# Shaping a nanobody against a QdtA cupin domain

The target was a sugar 3,4-ketoisomerase QdtA cupin domain-containing protein from Methylobacterium: MIYREIIEGADLVPQVVHSDARGNLVSFEEFGNVPFCPKRVFVIMSDRPGQDRGGHANSCDELISVISGAVTIEIDNGRTRSSVRLDSFDEALWIRAGILIVLKDFAPGTALVVCASERYEDTRHFDRPRMIVKRLVCPA

The starting binder was a nanobody (VHH) of 116 residues: QLQLVESGGGLVQAGGSLRLSCTASGSVAAMGWFRQGPGKEREFVAVILWNSGRTYYVDSVKGRFTISRDNAKNTLYLQMNSLKSEDTAVYYCAALSIYSIREEYWGKGTRVTVSS

A model of the two together, with the target as the first chain:
Amino acid sequence: MIYREIIEGADLVPQVVHSDARGNLVSFEEFGNVPFCPKRVFVIMSDRPGQDRGGHANSCDELISVISGAVTIEIDNGRTRSSVRLDSFDEALWIRAGILIVLKDFAPGTALVVCASERYEDTRHFDRPRMIVKRLVCPA
Amino acid sequence: QLQLVESGGGLVQAGGSLRLSCTASGSVAAMGWFRQGPGKEREFVAVILWNSGRTYYVDSVKGRFTISRDNAKNTLYLQMNSLKSEDTAVYYCAALSIYSIREEYWGKGTRVTVSS
Repeated sequence: MIYREIIEGADLVPQVVHSDARGNLVSFEEFGNVPFCPKRVFVIMSDRPGQDRGGHANSCDELISVISGAVTIEIDNGRTRSSVRLDSFDEALWIRAGILIVLKDFAPGTALVVCASERYEDTRHFDRPRMIVKRLVCPA
Repeated sequence: QLQLVESGGGLVQAGGSLRLSCTASGSVAAMGWFRQGPGKEREFVAVILWNSGRTYYVDSVKGRFTISRDNAKNTLYLQMNSLKSEDTAVYYCAALSIYSIREEYWGKGTRVTVSS
């Protein structure tokens, strides 16, 4: 698989970036850039350094993209802990269901786009990593 | 359908060099090299993100191998220097389509043999 595994359950996924003299464009066309079928997209905007987010494991998959700024993501699958600095939108972080993450060290003007595999009301949160085996289901 | 055509494999003495090439028939989001040694599972070697040119390598090849691309020729390269016997493997070109990153495309492989 051409994705780059950070730890079991967390991968860096290449993203298509269209660049010209005007700047960069990233398209979520039919979510072909997402390794699962998303049910929800949300944006996190933070311009204050030192403001942490997360500290939970979710029951769903997430793809985390930095469209502006940078963020450090601490990752814990219950056996191994690691971290990654996400500072370019030509890579996104794919977090499997049950992986615990902490978002920290936001650069000023940071904006994240998050694709999630479950609706908000269907998502459970856990205090600790709980690796969940899920089948990715994408409608044809 | 994306087609990948590899070339450049062969027999080389330890300490020698080879350059692998892979031409893609269409647009890609990323391309990379994998290898499978005798009795081993296929392993990641290197990847280049097509837009930014950012590269990643497995630790065992850092400083010896260089991945690169030629956008005009839609061609991926792997320059392999200071070759060791443990580099003996079939080397596979791989790509992700710009249309869906769920679709991985693979070349047929090119054999590299490093003799001592």

The site included the target's N-terminal segment, Met1 to Arg4, a nonpolar stretch around Pro14, a loop from Phe31 to Phe36, and an acidic patch around Asp90 and Glu91. Numbering is sequential along each chain and follows no antibody scheme. All structures and effects on binding described here were computed rather than measured.

Each design introduced mutations into the best binder so far, called the incumbent.

## CDR3 and the surrounding binding face

Design 1 carried I98L+S100Y+R102F, all in the binder's third complementarity-determining region (CDR3), and predicted affinity decreased. In the starting complex, Ile98 lay against target Val16, Ser100 grazed target Gly32, and Arg102 hydrogen-bonded to the backbone of target Phe31, Val34 and Phe36. Phenylalanine cannot donate such bonds, but the variant could not be placed reliably on the target, and no single mutation could be blamed.

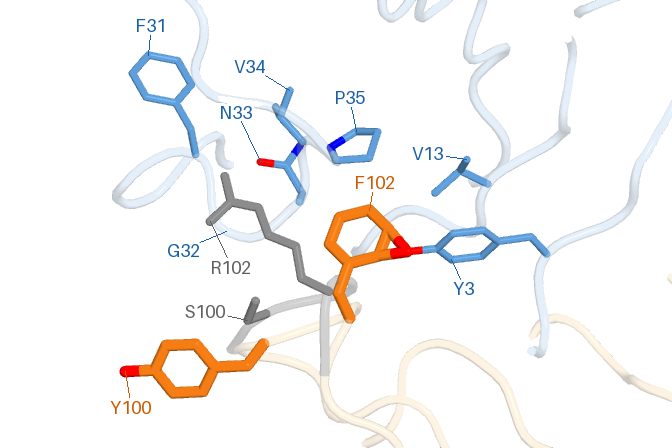
R102F and S100Y are shown near target Tyr3, Val13 and Phe31 to Pro35, with old side chains gray, new ones orange and target residues blue. The close-ups each come from a single predicted structure, whose polar contacts are dashed; the text counts only contacts that most of the models share.

Design 2, G32W+N51Q+S100L, was expected to enhance affinity and replaced the starting binder as the incumbent. Binder position 32, just after CDR1, had scarcely reached target Ile2 as glycine, whereas tryptophan packed against both Ile2 and Pro14. Gln51 kept the contact with target Val17, and Leu100 remained peripheral. Elsewhere, binder Arg54 gained a salt bridge to target Asp90. Covering more nonpolar surface plausibly helped, although the mutations were not tested separately.

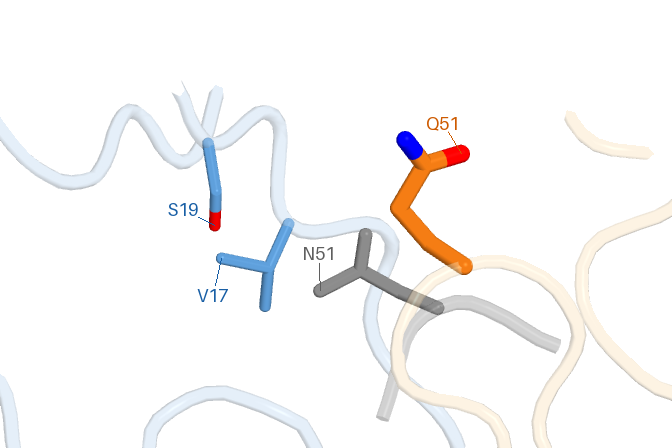
N51Q is shown beside target Val17 and Ser19.

Design 3 introduced R102Y alone, which lowered predicted affinity and was discarded. In the incumbent, Arg102 hydrogen-bonded to the backbone of target Val34 and rested against Pro35 and Cys138. Tyrosine exchanged these interactions for packing on target Val137. A rigid ring was probably a poor substitute for a flexible side chain that can bring donors to backbone carbonyls.

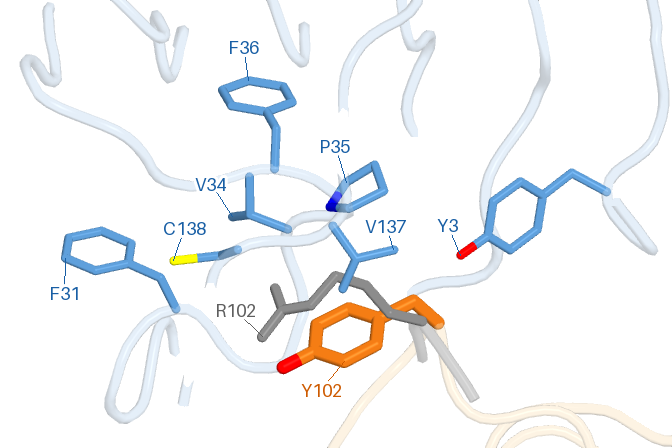
R102Y is shown with target Val34, Pro35, Val137 and Cys138.

Design 4, I101V, left predicted affinity essentially unchanged, so the incumbent stayed. Like isoleucine, valine at this CDR3 position packed against target Val13, Asn33 and Val34, while its backbone hydrogen-bonded to target Tyr3 and Gly32. Both side chains are nonpolar and branched at the beta carbon, which may explain why the smaller one sufficed here.

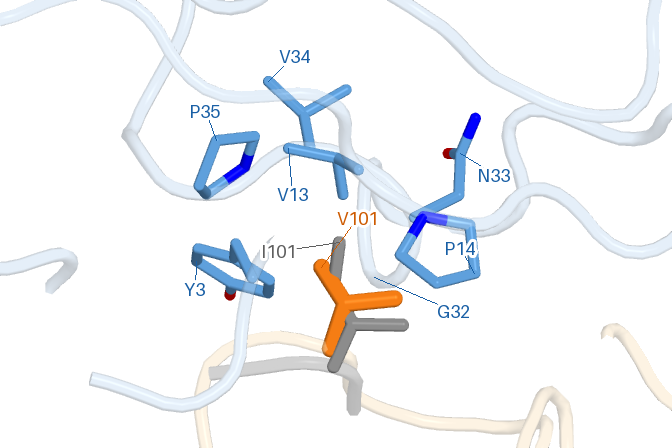
I101V is shown among target Tyr3, Val13 and Gly32 to Pro35.

## The acidic patch and the neighboring loop contacts

Design 5 placed L49Y in CDR2, and predicted affinity increased greatly. Leu49 had packed against target Pro14, Asp90 and Glu91. Tyrosine preserved that packing and added a hydrogen bond to Glu91. It appeared well suited to this boundary between nonpolar and acidic surfaces, offering a ring to the proline and a donor to the carboxylate. This design became the incumbent.

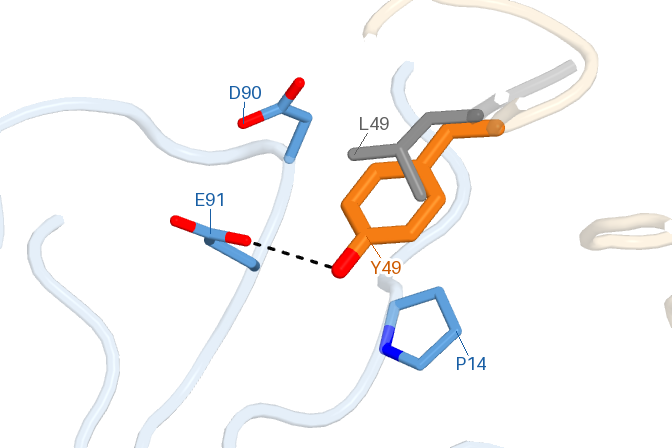
L49Y is shown against target Pro14, Asp90 and Glu91.

Design 6, Y56T+L100W, was expected to reduce affinity sharply and was set aside. Binder Tyr56, just beyond CDR2, had lain against target Arg4 and hydrogen-bonded to Glu91. The shorter threonine lost that bond and hardly reached Arg4. Trp100 made fuller contact with target Gly32, but binder Arg102 lost its contacts with target Phe31 and Cys138. Removing the tyrosine was a plausible cause, though the bulky tryptophan may have contributed.

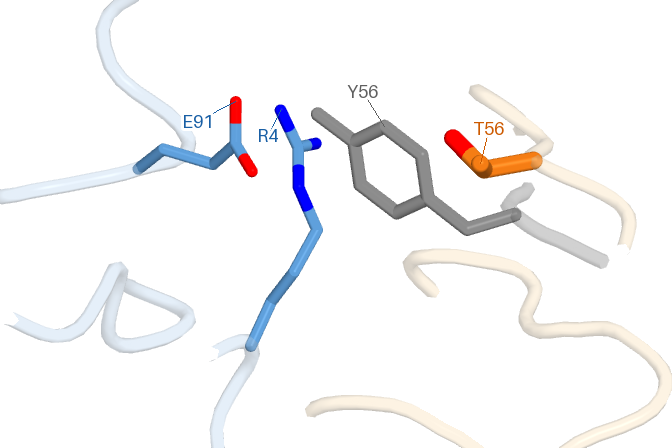
Y56T is shown with target Arg4 and Glu91.

With R102M in design 7, predicted affinity decreased, and arginine was retained. Methionine still touched target Pro35, but gave up the hydrogen bonds to the backbone of Phe31 and Val34 and the packing on Cys138. Together with design 3, this suggested that length and flexibility were insufficient without arginine's guanidinium group.

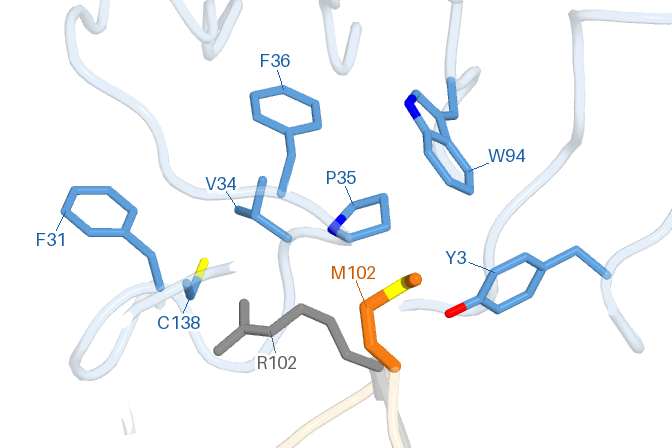
R102M is shown near target Phe31, Val34, Pro35 and Cys138.

Design 8 combined W32G+Y49L+R54S and suffered a large decrease in predicted affinity, leaving the incumbent in place. Binder Trp32 had covered target Ile2 and Pro14 and bonded to the Ile2 backbone. Tyr49 had hydrogen-bonded to target Glu91, and Arg54 had formed salt bridges with Asp90 and Glu91. No dependable model of the new complex emerged. The result was consistent with undoing the gain from L49Y, but each mutation's share was unknown.

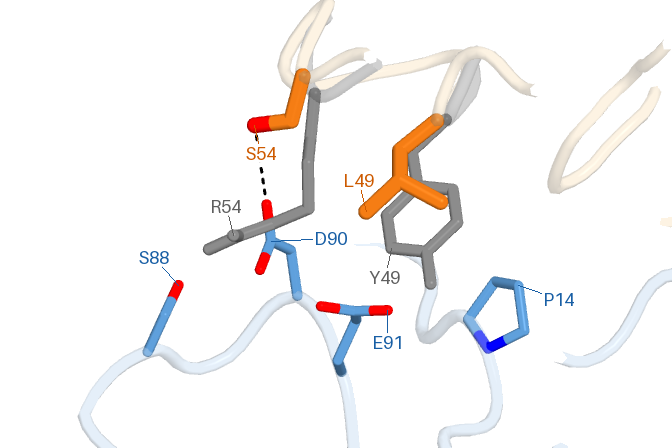
Y49L and R54S are shown with target Pro14, Ser88, Asp90 and Glu91.

Design 9, A29F+Y49F+I101D, was also expected to reduce affinity greatly and was dropped. Ala29 in CDR1 had only brushed target Val16, while Tyr49 bonded to target Glu91 and Ile101 sat against Asn33 and Val34. The variant's placement was too uncertain to read new contacts. Phenylalanine at 49 lacks the hydroxyl, and aspartate at 101 puts a charge where a nonpolar group had packed. Either could have been costly, as could the added bulk at 29.

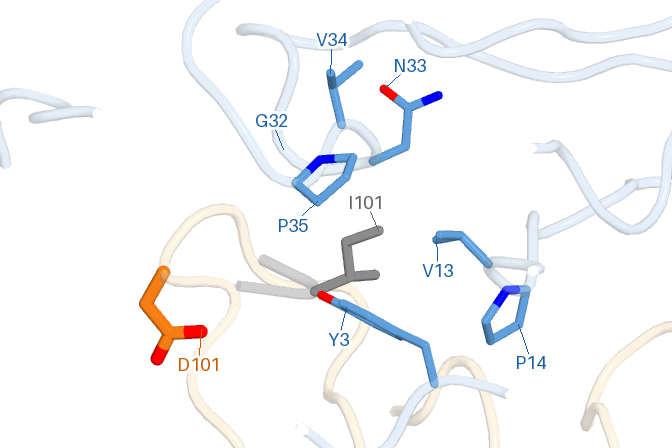
I101D is overlaid on the incumbent's pose near target Tyr3, Val13 and Gly32 to Pro35.

## Around target Ile2, Pro14 and Asp90

Design 10 introduced W32Y+I98E, and predicted affinity increased, making it the incumbent. Binder Tyr32 still packed against target Ile2 but lacked tryptophan's backbone hydrogen bond and Pro14 contact. Glu98 lay against target Val16, as isoleucine had. Binder Ile101 gained packing on target Val13 and Pro35, while Arg102 lost its bond to target Phe31. These mixed changes did not clearly explain the improvement or assign it to either mutation.

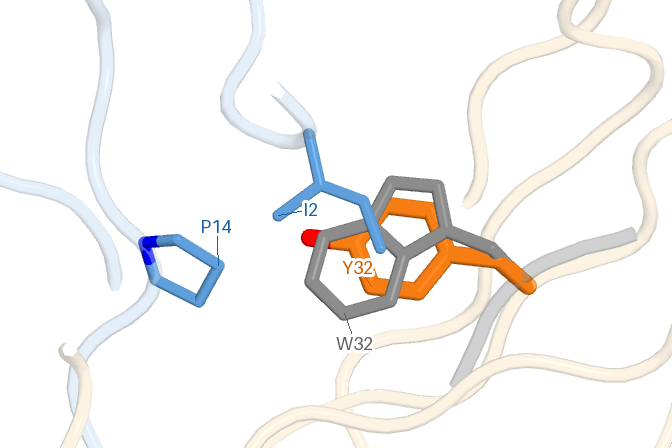
W32Y is shown beside target Ile2 and Pro14.

Design 11, S52R+Y99T, had about the same predicted affinity as the incumbent and was not adopted. Ser52 in CDR2 had hydrogen-bonded to target Asp90. Arginine formed a salt bridge there, packed against target Val17 and hydrogen-bonded to Ser19 and Asn24. Binder position 99 stayed at the fringe, near target Gly32. The cost of desolvating and ordering a long charged side chain may have offset the added contacts.

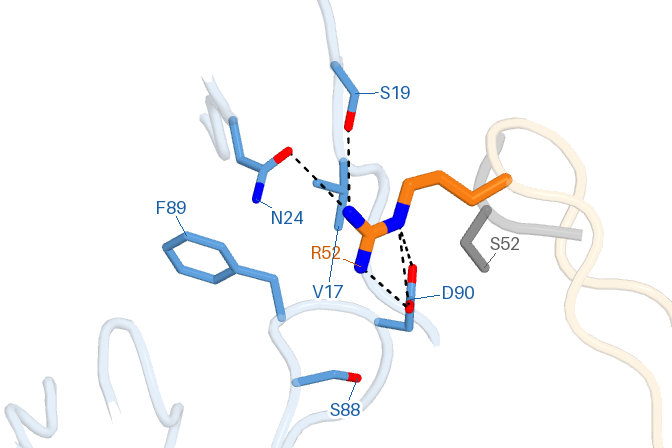
S52R is shown with target Val17, Ser19, Asn24 and Asp90.

In design 12, Y49W made no appreciable difference to predicted affinity, and tyrosine was kept. Tryptophan preserved the packing on target Pro14, Asp90 and Glu91 and the hydrogen bond to Glu91, and also reached Arg4 and Leu12. An aromatic ring bearing a donor thus seemed to be the useful feature, with little to gain from extra size.

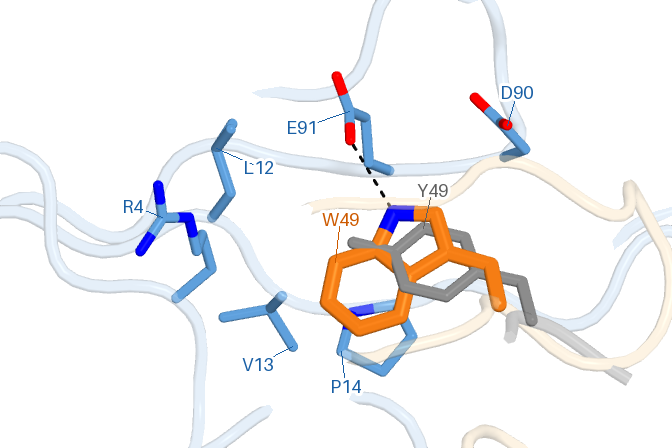
Y49W is shown among target Arg4, Leu12, Pro14, Asp90 and Glu91.

Design 13 paired Y49R+I101V, and predicted affinity fell steeply, so the incumbent stood. The model gave no trustworthy arrangement to compare with the contacts of Tyr49 at the acidic patch or Ile101 along the target loop. Because I101V had been neutral in an earlier background, Y49R was the likelier cause. A positive charge near target Asp90 and Glu91 apparently could not replace the aromatic ring.

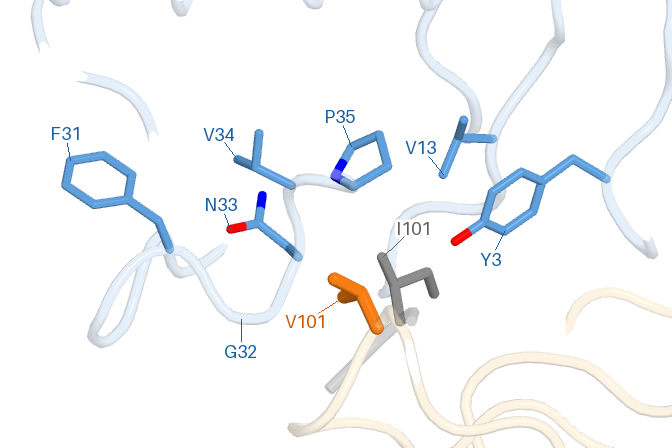
I101V is overlaid on the incumbent's pose beside target Tyr3, Val13 and Phe31 to Pro35.

## Across the site, from the N-terminus to Glu91

Design 14, Y32G+I101V+E104S, was expected to reduce affinity and was not carried forward. Binder Tyr32 and Glu104 had both packed against target Ile2, which glycine and serine only skimmed. Val101 kept its backbone hydrogen bonds but lost packing on target Tyr3 and Pro35. Thinner coverage of the target's N-terminal segment was a reasonable explanation, even though binder Val47 gained contact with Ile2.

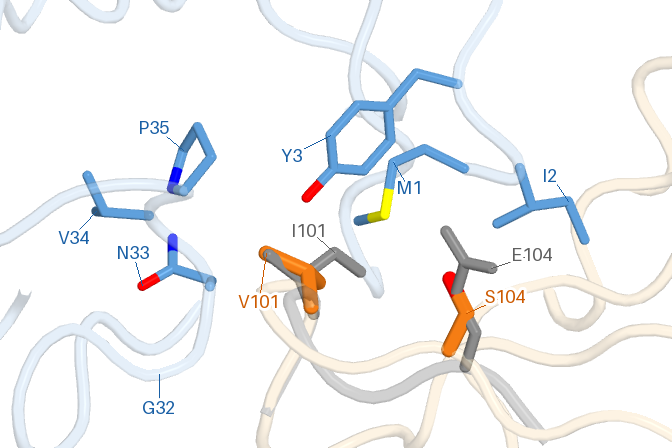
I101V and E104S are shown with target Met1 to Tyr3 and Gly32 to Pro35.

Design 15 restored starting residues through Y32G+Y49L+L100S, and a large decrease in predicted affinity ruled it out. Binder Gly32 made no persistent contact where tyrosine had met target Ile2. Leu49 kept its packing partners but lost the hydrogen bond to target Glu91, and position 100 remained marginal. The loss at 49 mirrored design 5, and removing the ring at 32 may have added to it.

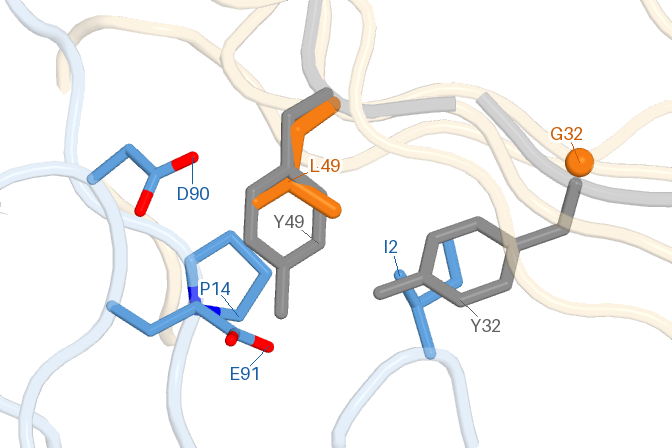
Y49L and Y32G are shown with target Ile2, Pro14, Asp90 and Glu91.

Design 16 carried R54S alone and was roughly neutral for predicted affinity, so the incumbent remained. Arginine's packing and salt bridges with target Asp90 and Glu91 gave way to a serine hydrogen bond to Asp90. Salt bridges often contribute little when water competes for the charges, which may have applied here. In hindsight, the loss in design 8 more likely came from its other mutations.

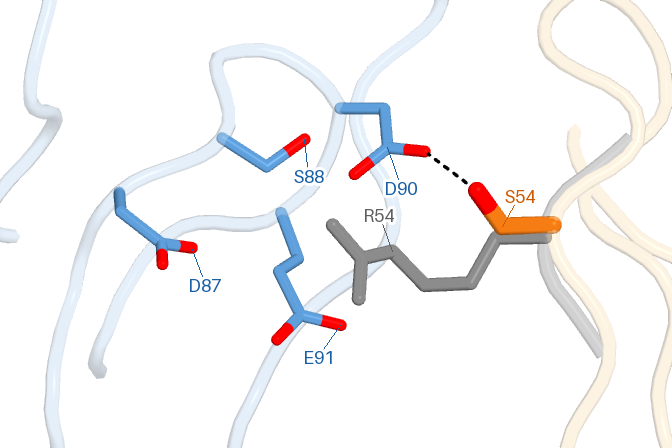
R54S is shown near target Asp87, Ser88, Asp90 and Glu91.

Design 17, I101D+E104D, was expected to reduce affinity severely and was rejected. Ile101 had packed against target Tyr3, Val13 and Asn33 to Pro35, with its backbone bonded to Tyr3 and Gly32. Aspartate held no lasting contact, and the binder shifted on the target. Asp104 went beyond glutamate's packing on target Ile2, hydrogen-bonding to the backbone of Met1 and Ile2. The likeliest explanation was that a carboxylate at 101 could not occupy this largely nonpolar niche.

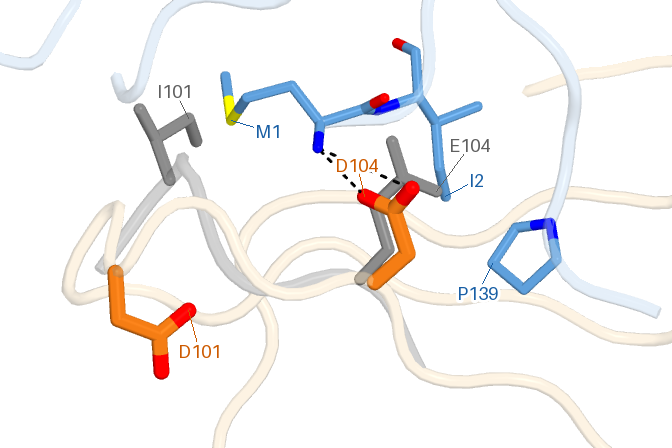
I101D and E104D are shown near target Met1, Ile2 and Pro139, with the incumbent overlaid on the variant's pose.

## The interface as a whole

The best binder overall was design 10: QLQLVESGGGLVQAGGSLRLSCTASGSVAAMYWFRQGPGKEREFVAVIYWQSGRTYYVDSVKGRFTISRDNAKNTLYLQMNSLKSEDTAVYYCAALSEYLIREEYWGKGTRVTVSS

It differed from the start by G32Y+L49Y+N51Q+I98E+S100L. Its predicted affinity was far higher, and its interface was modelled with confidence.

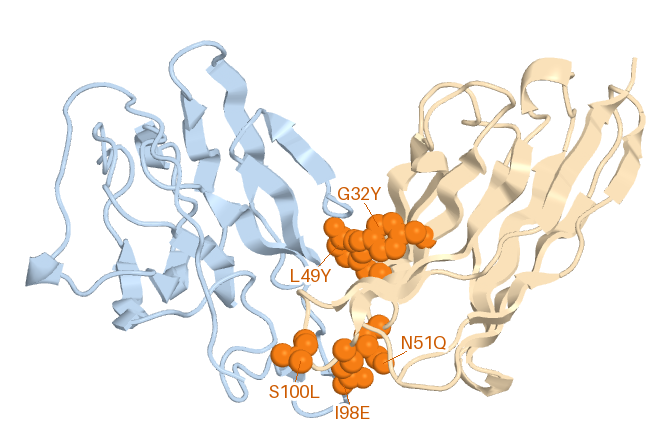
The whole final complex is shown with the target pale blue, the binder pale orange and the side chains that differ from the start as orange spheres.

The predictions favored an aromatic hydrogen-bond donor, tyrosine or tryptophan, at binder position 49, between target Pro14 and Glu91. Along the target's Phe31 to Pro35 loop, they favored a branched nonpolar residue at binder position 101 and arginine at 102 to engage the backbone. Evidence from combined mutations also supported an aromatic residue at binder position 32 over target Ile2, and keeping binder Tyr56 beside target Arg4 and Glu91.

The choices to avoid were leucine at 49 and tyrosine or methionine at 102. With less certainty, the predictions also disfavored aspartate at 101, arginine at 49, glycine at 32 and threonine at 56. Salt bridges from binder positions 52 and 54 brought no evident benefit, so the modelled site appeared to reward close packing and well-placed hydrogen bonds more than added positive charge.